# A minibinder against a bacterial DUF4375 protein

An aspartate flanked by two glycines marks this site on the target, a bacterial DUF4375 domain-containing protein. Acidic helices lie around it, along with loops bearing arginine, phenylalanine and tyrosine. The binder is a helical protein of 94 residues. Every structure and binding effect described here is computed, and none is measured.

Target sequence: MLTLKELIKNQKNFNESFFAEVSDKLWKIGEIEEIKNQTDEDLFLFYIAVNIIGNWKGDGWWEFICNYPQLIRYVPDTLAALKLPDMKAAFENVIKCFPENTVFEYSSTYIDTVNFLQNVRFKISDTYLNSIPADKRKEMSETLHKSIDALESLTDKRWAYDAKDDGWSDVIDFIEEKK

Starting binder: SSSSEDSPFSLAGLEIAYEGARDALARGLDPDAARAAIPILEELRRIAERSGGAASRDEVSDVVHSLVPDRRQRREVFKLLHALFWAAAEELDR

In silico complex, binder last:
């Protein structure tokens, strides 16, 4: 089992290069459940945090949600572990916009679901999603956009590259607490 | 309910988004993002012309990543583009 304490004990600098190196090492283990099973809780939370912040820095929240559905179920606990309860609540509000039985795995159905929510004019192949009335779909999409905006407003000045520690202070603080 | 004409990534939707980016630049609203969005929307229009009248989500993502390699700028560009496409969808409804 890999542990956070062992990975950081001889590390002098906590920066994006180090975080990317550790993330790449863990990514090679396999699927997310296998990564979870081979890491202690703190290392797993660190891995999720690095992937949230790193992908947000490049593409923002919606692109992260579209491209990494397998990480979504771990985001709220990770944000709690980073001591970001308002951001956790805002993220949960975005996820609540998804249809009740959404499976957060990358699939043609998931692609249909994010398209369904992103814009009412995107064509959808999925039969269940097409059964949702057009006025309801529009309401869901409008709520999603407002929820994403609220989440982005909480995140922007915290994780941008011009913020403290190149936007990595939440990860650095987490590491320092766990040393 | 026909094909590509309904999409915000259609030629009509892309034209509305393009005018929105030009307006944002002229008013000094998010000028760096607006300036970057213009060539993206131009390339998406060319793609839509070749693809039967619309670009796909994946093509939008691919063009943005190709034309905006800087991660800091790219996040702001996606934020602006999402707003522009949302506004285009509202305009198409009128």
């Amino acid at each position: 089992m890999l542990t956070l304490k062992e990975l950081i004990k001889n590390q002098k600098n906590f920066n994006e290069s180090f975080f990317a190196e550790v993330s790449d090492k863990l990514w090679k283990i396999g699927e997310i459940e296998e990564i979870k099973n081979q890491t202690d809780e703190d290392l797993f939370l660190f891995y999720i945090a690095v992937n949230i912040i790193g992908n947000w820095k490049g593409d923002g929240w919606w692109e992260f949600i579209c491209n990494y559905p397998q990480l979504i179920r771990y985001v709220p606990d990770t944000l709690a572990a980073l001591k970001l309860p308002d951001m956790k609540a805002a993220f949960e509000n975005v996820i609540k916009c998804f249809p009740e039985n959404t499976v957060f795995e990358y699939s043609s159905t998931y692609i249909d679901t994010v398209n369904f929510l992103q814009n009412v004019r995107f064509k959808i192949s999925d039969t269940y999603l097409n059964s949702i009335p057009a006025d309801k779909r529009k309401e869901m999409s409008e709520t999603l956009h407002k929820s994403i905006d609220a989440l982005e407003s909480l995140t922007d000045k915290r994780w941008a590259y011009d913020a403290k520690d190149d936007g990595w202070s939440d990860v650095i603080d987490f590491i320092e607490e766990k040393k | 309910s026909s094909s590509s004409e309904d999409s915000p990534f259609s030629l009509a939707g892309l034209e509305i988004a393009y005018e929105g980016a030009r307006d944002a630049l002229a008013r000094g609203l998010d000028p760096d993002a607006a300036r970057a969005a213009i060539p993206i929307l131009e390339e998406l229009r060319r793609i839509a012309e070749r693809s039967g009248g619309a670009a796909s989500r994946d093509e939008v993502s691919d063009v943005v990543h190709s034309l905006v390699p800087d991660r800091r700028q790219r996040r702001e560009v996606f934020k602006l583009l999402h707003a522009l496409f949302w506004a285009a969808a509202e305009e198409l409804d009128r």

Each mutant is made from, and compared with, the best design so far, called the parent.

## The aspartate and the binder's N-terminus

Might R to Y at position 74 make this a weaker binder? Yes, it is predicted to be weaker. In the parent, R74 on helix 5 forms a salt bridge with that aspartate, the target's D59, and a hydrogen bond to the backbone of G58. The mutant has no reliable pose. Tyrosine lacks the positive charge and probably cannot serve both partners, so R74 stays.

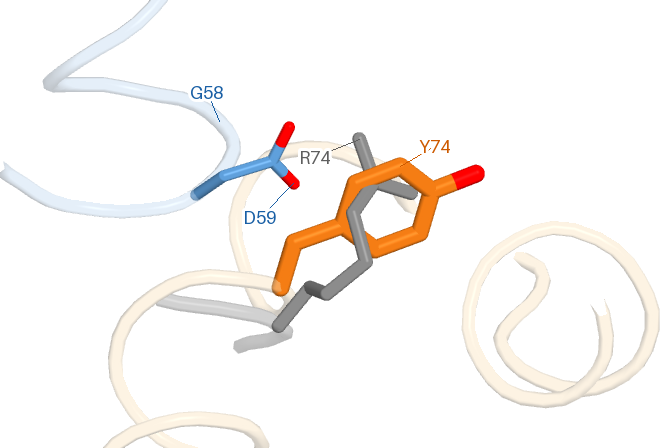
R to Y at position 74 beside target G58 and D59, with the old side chain gray, the new one orange and target residues blue. The close-ups each come from a single predicted structure, whose polar contacts are dashed; a bond that most other predictions lack is treated as absent in the text.

Is S to N at position 2 an upgrade over the parent? No, it is predicted to be a sideways move. Neither small polar residue makes steady contact with the target from this spot in helix 1, and the parent is kept.

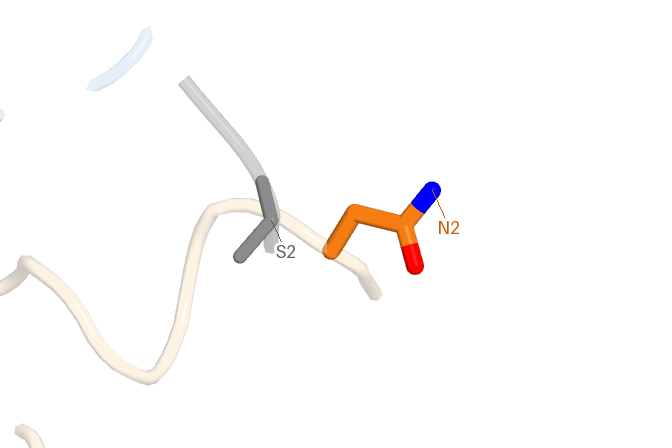
S to N at position 2, with the old binder laid onto the new pose and no target residue close enough to draw.

Do S to M at position 7 and H to D at position 65 affect binding? They seem to: predicted binding weakens, and no dependable pose emerges. The parent's loop residue S7 only grazes target R121 and F122, while H65 on helix 4 hydrogen-bonds to target D59. Facing one aspartate with another is a plausible cause, though the bulkier methionine may contribute. Both mutations are dropped.

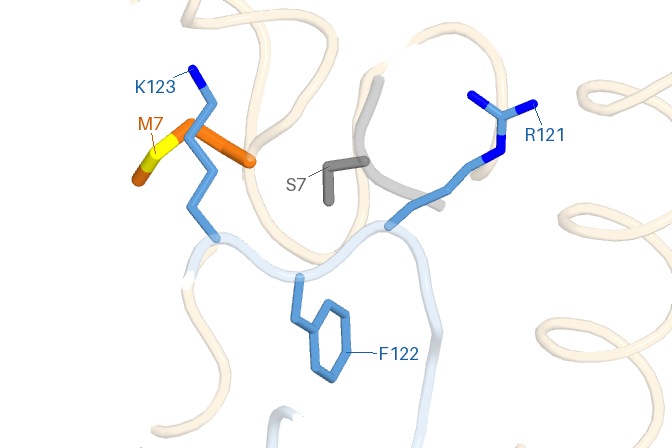
S to M at position 7 near target R121, F122 and K123, with the mutant laid onto the parent's pose.

## The F122 loop and the acidic patch

True or false: P to I at position 8 would cost the binder some binding? False; it is predicted to gain. In the binder's loop, P8 rests against target N119, R121 and F122, whereas I8 contacts only F122, and binder D6 loses a backbone hydrogen bond to R121. A branched hydrocarbon may suit the aromatic ring better, or removing proline may let the loop settle differently. This mutant becomes the parent.

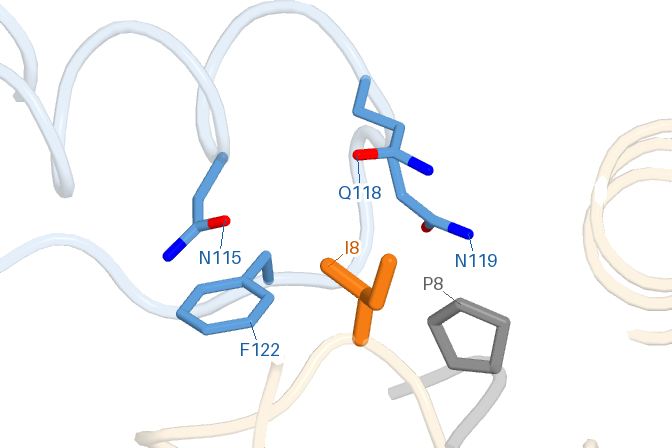
P to I at position 8 near target N115, Q118, N119 and F122, with the old binder laid onto the new pose.

What happens to affinity with F to Q at position 9 and S to R at position 61? Predicted affinity rises. F9 has no steady contact in this parent, while Q9 lies against target F122. On helix 4, S61 hardly reaches target E63, but R61 forms salt bridges with D59 and E63 and leans on N67. Binder R75 also gains contact with D59. A long, positive side chain suits this acidic patch, although the pair cannot be credited separately. Both are carried forward.

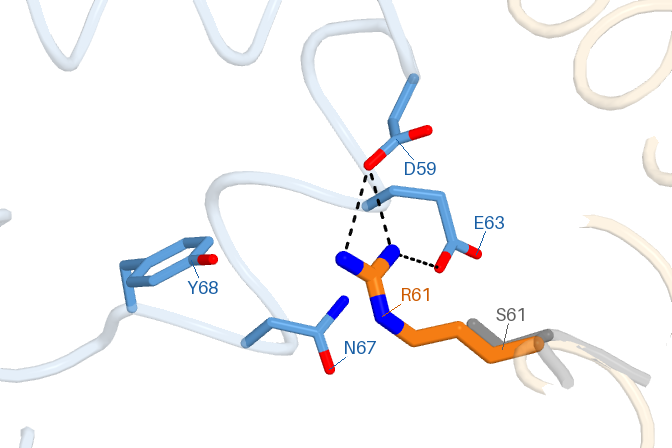
S to R at position 61 beside target D59, E63, N67 and Y68.

## Between Y161 and R121

Does R to E at position 72 undermine what the parent does well? No, it is predicted to build on it. Both side chains lie against target Y161 from helix 5, and the glutamate even brings a like charge close to target D162. The contacts do not explain the gain, but E72 joins the parent.

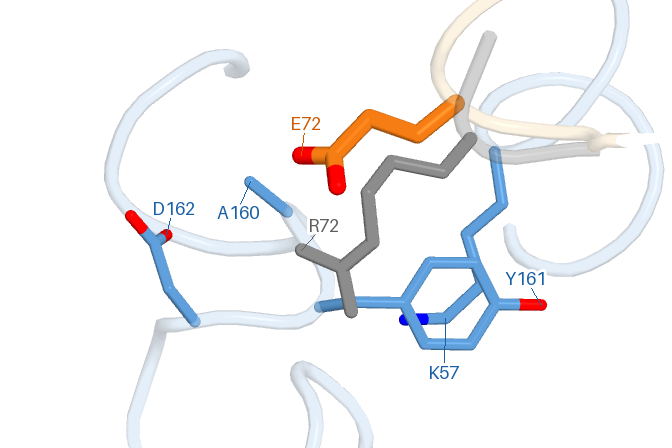
R to E at position 72 beside target K57, A160, Y161 and D162.

Might R to Q at position 61, with L to I at position 92, make a weaker binder? Yes, far weaker by prediction, with no trustworthy pose. Neutral glutamine cannot reproduce R61's salt bridges to target D59 and E63. Near the end of helix 5, isoleucine also reshapes the side chain that rests on target R121. The lost charge is the likelier cause, but neither mutation is tested alone, and neither is kept.

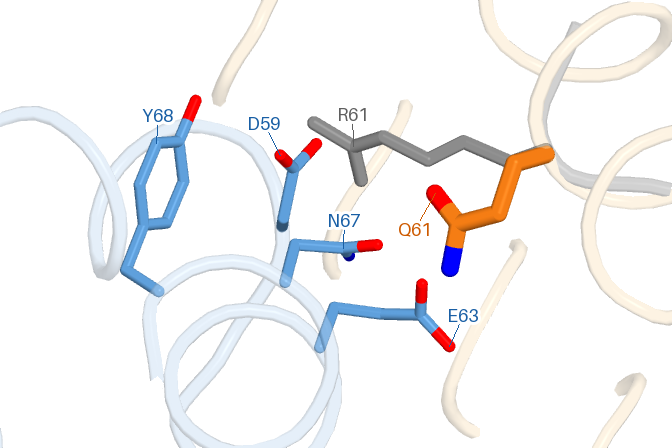
R to Q at position 61 near target D59, E63, N67 and Y68, with the mutant laid onto the parent's pose.

Is R to Q at position 61, with R to Y at position 75, an upgrade? No, it is a steep predicted downgrade, and the binder's placement becomes uncertain. The parent's R75, on helix 5, lies along target W56, K57, D59 and G60, hydrogen-bonding to the backbone of K57 and, through its own backbone, to G58. A rigid ring may fit that stretch poorly, but R61's charge disappears too. Both arginines stay.

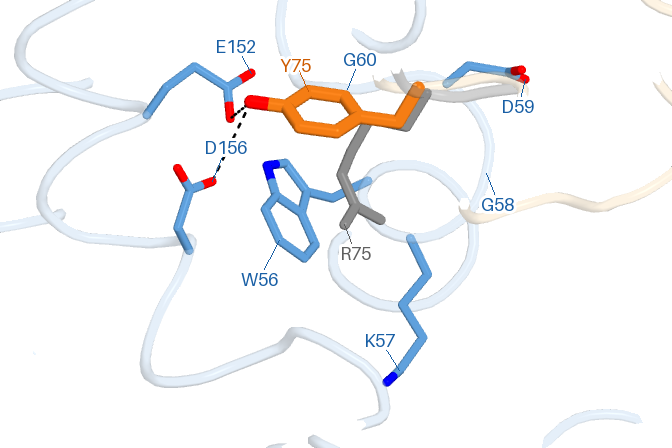
R to Y at position 75 beside target W56 through G60, E152 and D156.

Do E to M at position 72 and D to E at position 93 affect binding? They seem to: predicted binding weakens sharply, and the pose is unresolved. E72 normally rests on target Y161, and D93, at the end of helix 5, forms a salt bridge with target R121. One mutation removes a charge and the other extends its reach; this mutant cannot show which matters more. The parent stands.

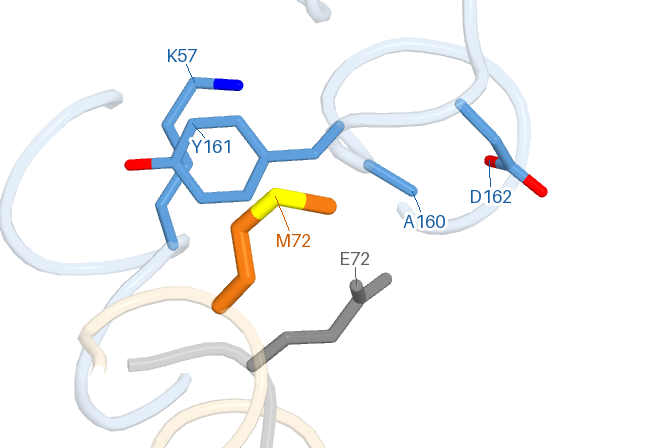
E to M at position 72 beside target K57, A160, Y161 and D162.

True or false: D to E at position 93, on its own, would cost some binding? True, binding is predicted to drop. The longer side chain trades target R121 for K138 as its salt-bridge partner, and binder D58 loses a hydrogen bond to target Y106. Aspartate's shorter reach appears to suit R121, so D93 stays. The loss is smaller than in the double mutant, suggesting that M72 also does harm there.

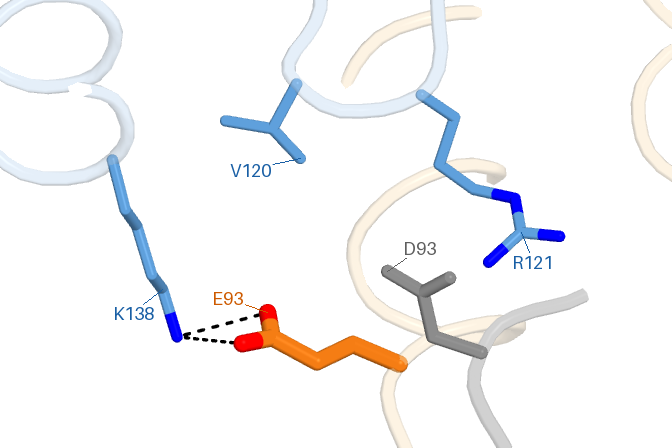
D to E at position 93 beside target V120, R121 and K138.

## Helices 4 and 5 along the target's acidic face

What happens to affinity with E to N at the binder's position 59? Predicted affinity holds steady. Neither residue keeps contact with the target from this spot on helix 4. Nearby, binder R61 gains a hydrogen bond to N67 but loses its salt bridge to target D59, while binder R57 and D58 lose their links to E63 and Y106. The rearrangement brings no net benefit, and the parent is kept.

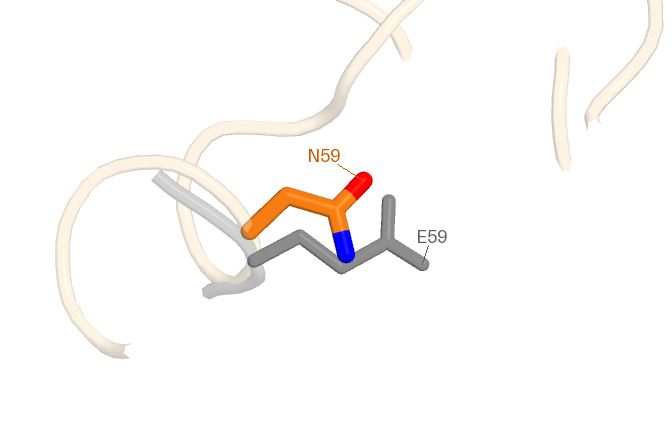
E to N at binder position 59, with no target residue close enough to draw.

Does R to V at both positions 61 and 75 undermine the parent? Yes, severely in the prediction, leaving no credible pose. Valine is short, uncharged and poorly suited to helices. It can neither pair with target D59 and E63 as R61 does nor plausibly span W56 to G60 as R75 does. The share of each loss is unknown, and both mutations are discarded.

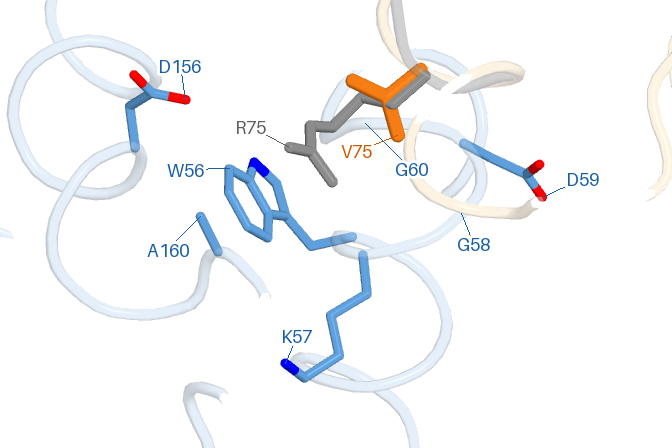
R to V at position 75 near target W56 through G60, D156 and A160, with the mutant laid onto the parent's pose.

Might I to V at position 8, with R to M at position 71, make a weaker binder? Yes, it is predicted to be much weaker. The smaller V8 only brushes target F122. On helix 5, M71 lies against target K57 and G58 but lacks R71's hydrogen bonds to Y161 and the G54 backbone. Elsewhere, binder L92 gains a backbone hydrogen bond to R121, but E90 nears the like-charged target E142, and R57 and D58 lose E63 and Y106. Poorer packing and lost hydrogen bonds may both contribute. The parent is unchanged.

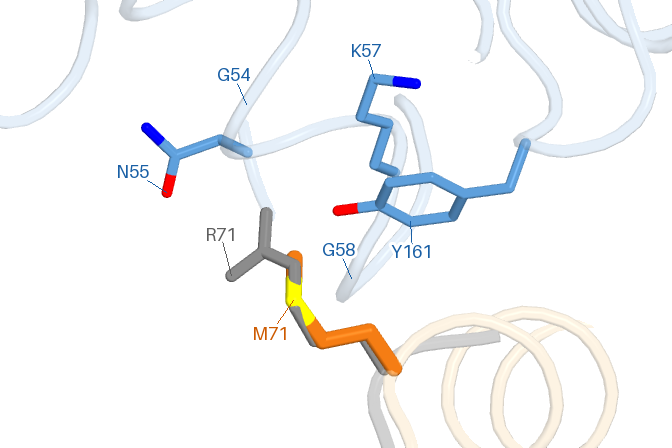
R to M at position 71 beside target G54, N55, K57, G58 and Y161.

Is R to E at position 57, with A to K at position 89, an upgrade? No, the predicted downgrade is large, and no firm pose is found. From helix 4, R57 forms a salt bridge with target E63, touches V114 and hydrogen-bonds to N115 and Q118. The small A89 on helix 5 sits against target R121. Each mutation could set like charges together, glutamate by E63 and lysine by R121. Neither is retained.

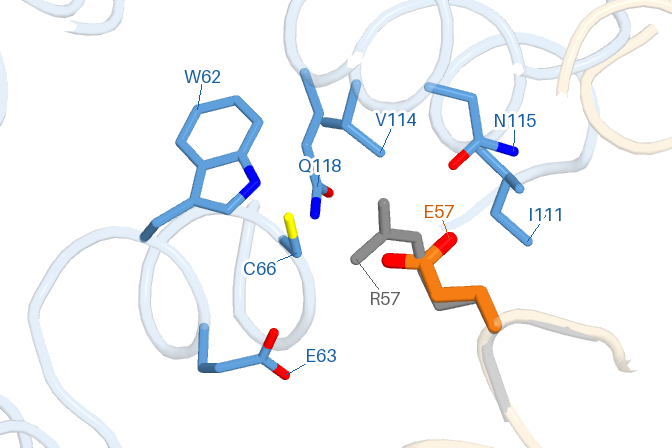
R to E at position 57 near target W62, E63, V114, N115 and Q118, with the mutant laid onto the parent's pose.

Do R to I at position 75 and L to F at position 92 affect binding? They seem to: predicted binding falls steeply, with no convincing pose. Isoleucine lacks R75's reach and polar tip along target W56 to G60, while phenylalanine adds bulk where L92 meets target R121. R75 is replaced here without touching R61, which strengthens the case for its importance, though F92 could be responsible. The parent stays.

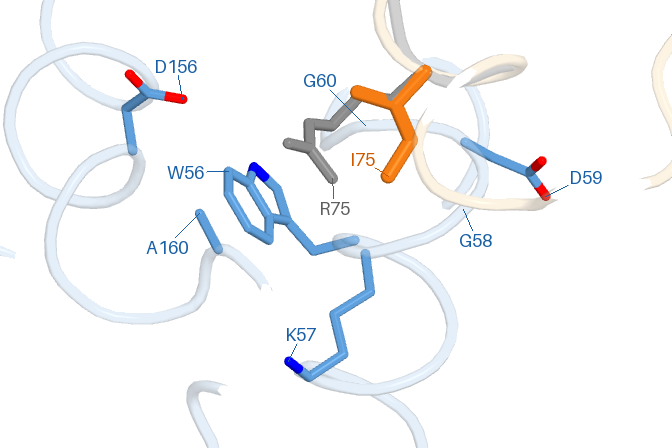
R to I at position 75 near target W56 through G60, D156 and A160, with the mutant laid onto the parent's pose.

True or false: I to A at position 8, with R to E at position 61, would cost some binding? True, a great deal is predicted to be lost, and the pose is unreliable. Alanine removes most of the side chain that meets target F122, and glutamate would face the negative D59 and E63. Either could explain the result, and both are dropped.

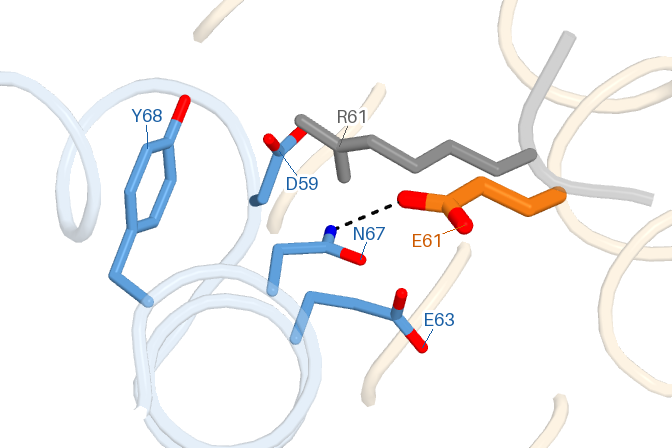
R to E at position 61 beside target D59, E63, N67 and Y68.

What happens to affinity with E to D at position 72 and A to K at position 83? Predicted affinity rises. D72 still rests on target Y161, adds a hydrogen bond to its backbone and no longer crowds D162. Further along helix 5, where A83 has no steady contact, K83 forms a salt bridge with target D149. Binder K79 also gains packing and a salt bridge with E152, although E90 approaches target E142 and R57 and D58 lose E63 and Y106. Better charge matching is a likely reason, with the credit undivided. Both mutations are kept.

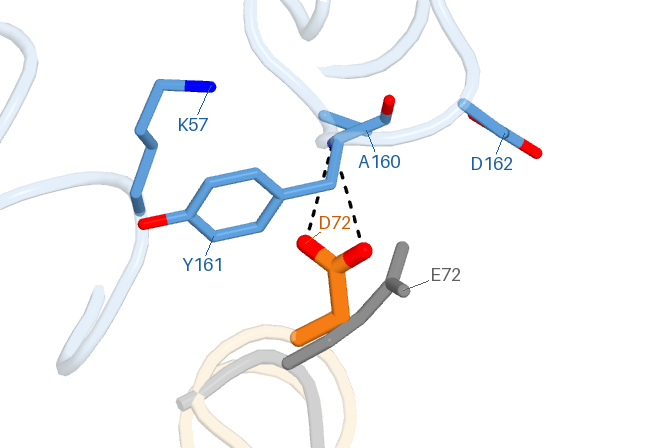
E to D at position 72 beside target K57, A160, Y161 and D162.

## The interface as a whole

That mutant is the best design overall, predicted to bind far better than the starting one and with a confidently modelled interface. It carries I8, Q9, R61, D72 and K83.

Final binder: SSSSEDSIQSLAGLEIAYEGARDALARGLDPDAARAAIPILEELRRIAERSGGAASRDEVRDVVHSLVPDRDQRREVFKLLHKLFWAAAEELDR

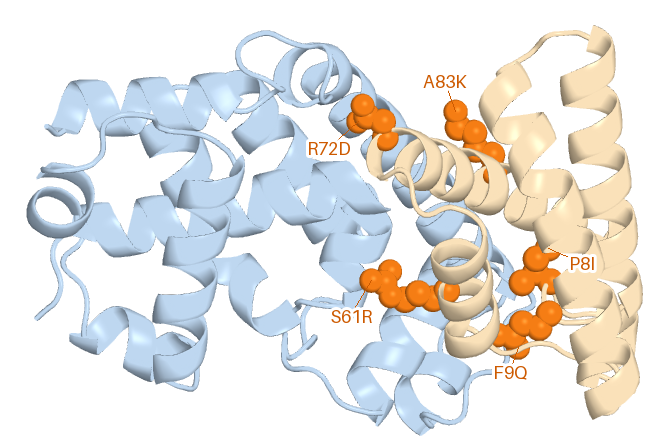
The final complex, with the target pale blue, the binder pale orange and side chains that differ from the start as orange spheres.

What does this target want from a binder? The predictions favor long, positive side chains with hydrogen-bonding tips around target D59 and E63. Binder R74 has the most direct support, while the evidence for R57, R61, R71 and R75 comes from paired mutations. H65 adds a hydrogen bond to D59, and lysines at 79 and 83 meet target D149, E152 and D156. Binder F78, H82 and W86 provide packing along helix 5, though they go untested.

At the edges, the predictions favor isoleucine at 8 against target F122, an acidic residue at 72 beside Y161, and aspartate at 93 for R121, with A89 and L92 left as they are. They disfavor neutral or acidic replacements for the arginines facing the acidic patch, and a longer acid at 93. Shrinking residue 8 or putting a positive charge against R121 also looks risky, though each is seen only alongside another mutation.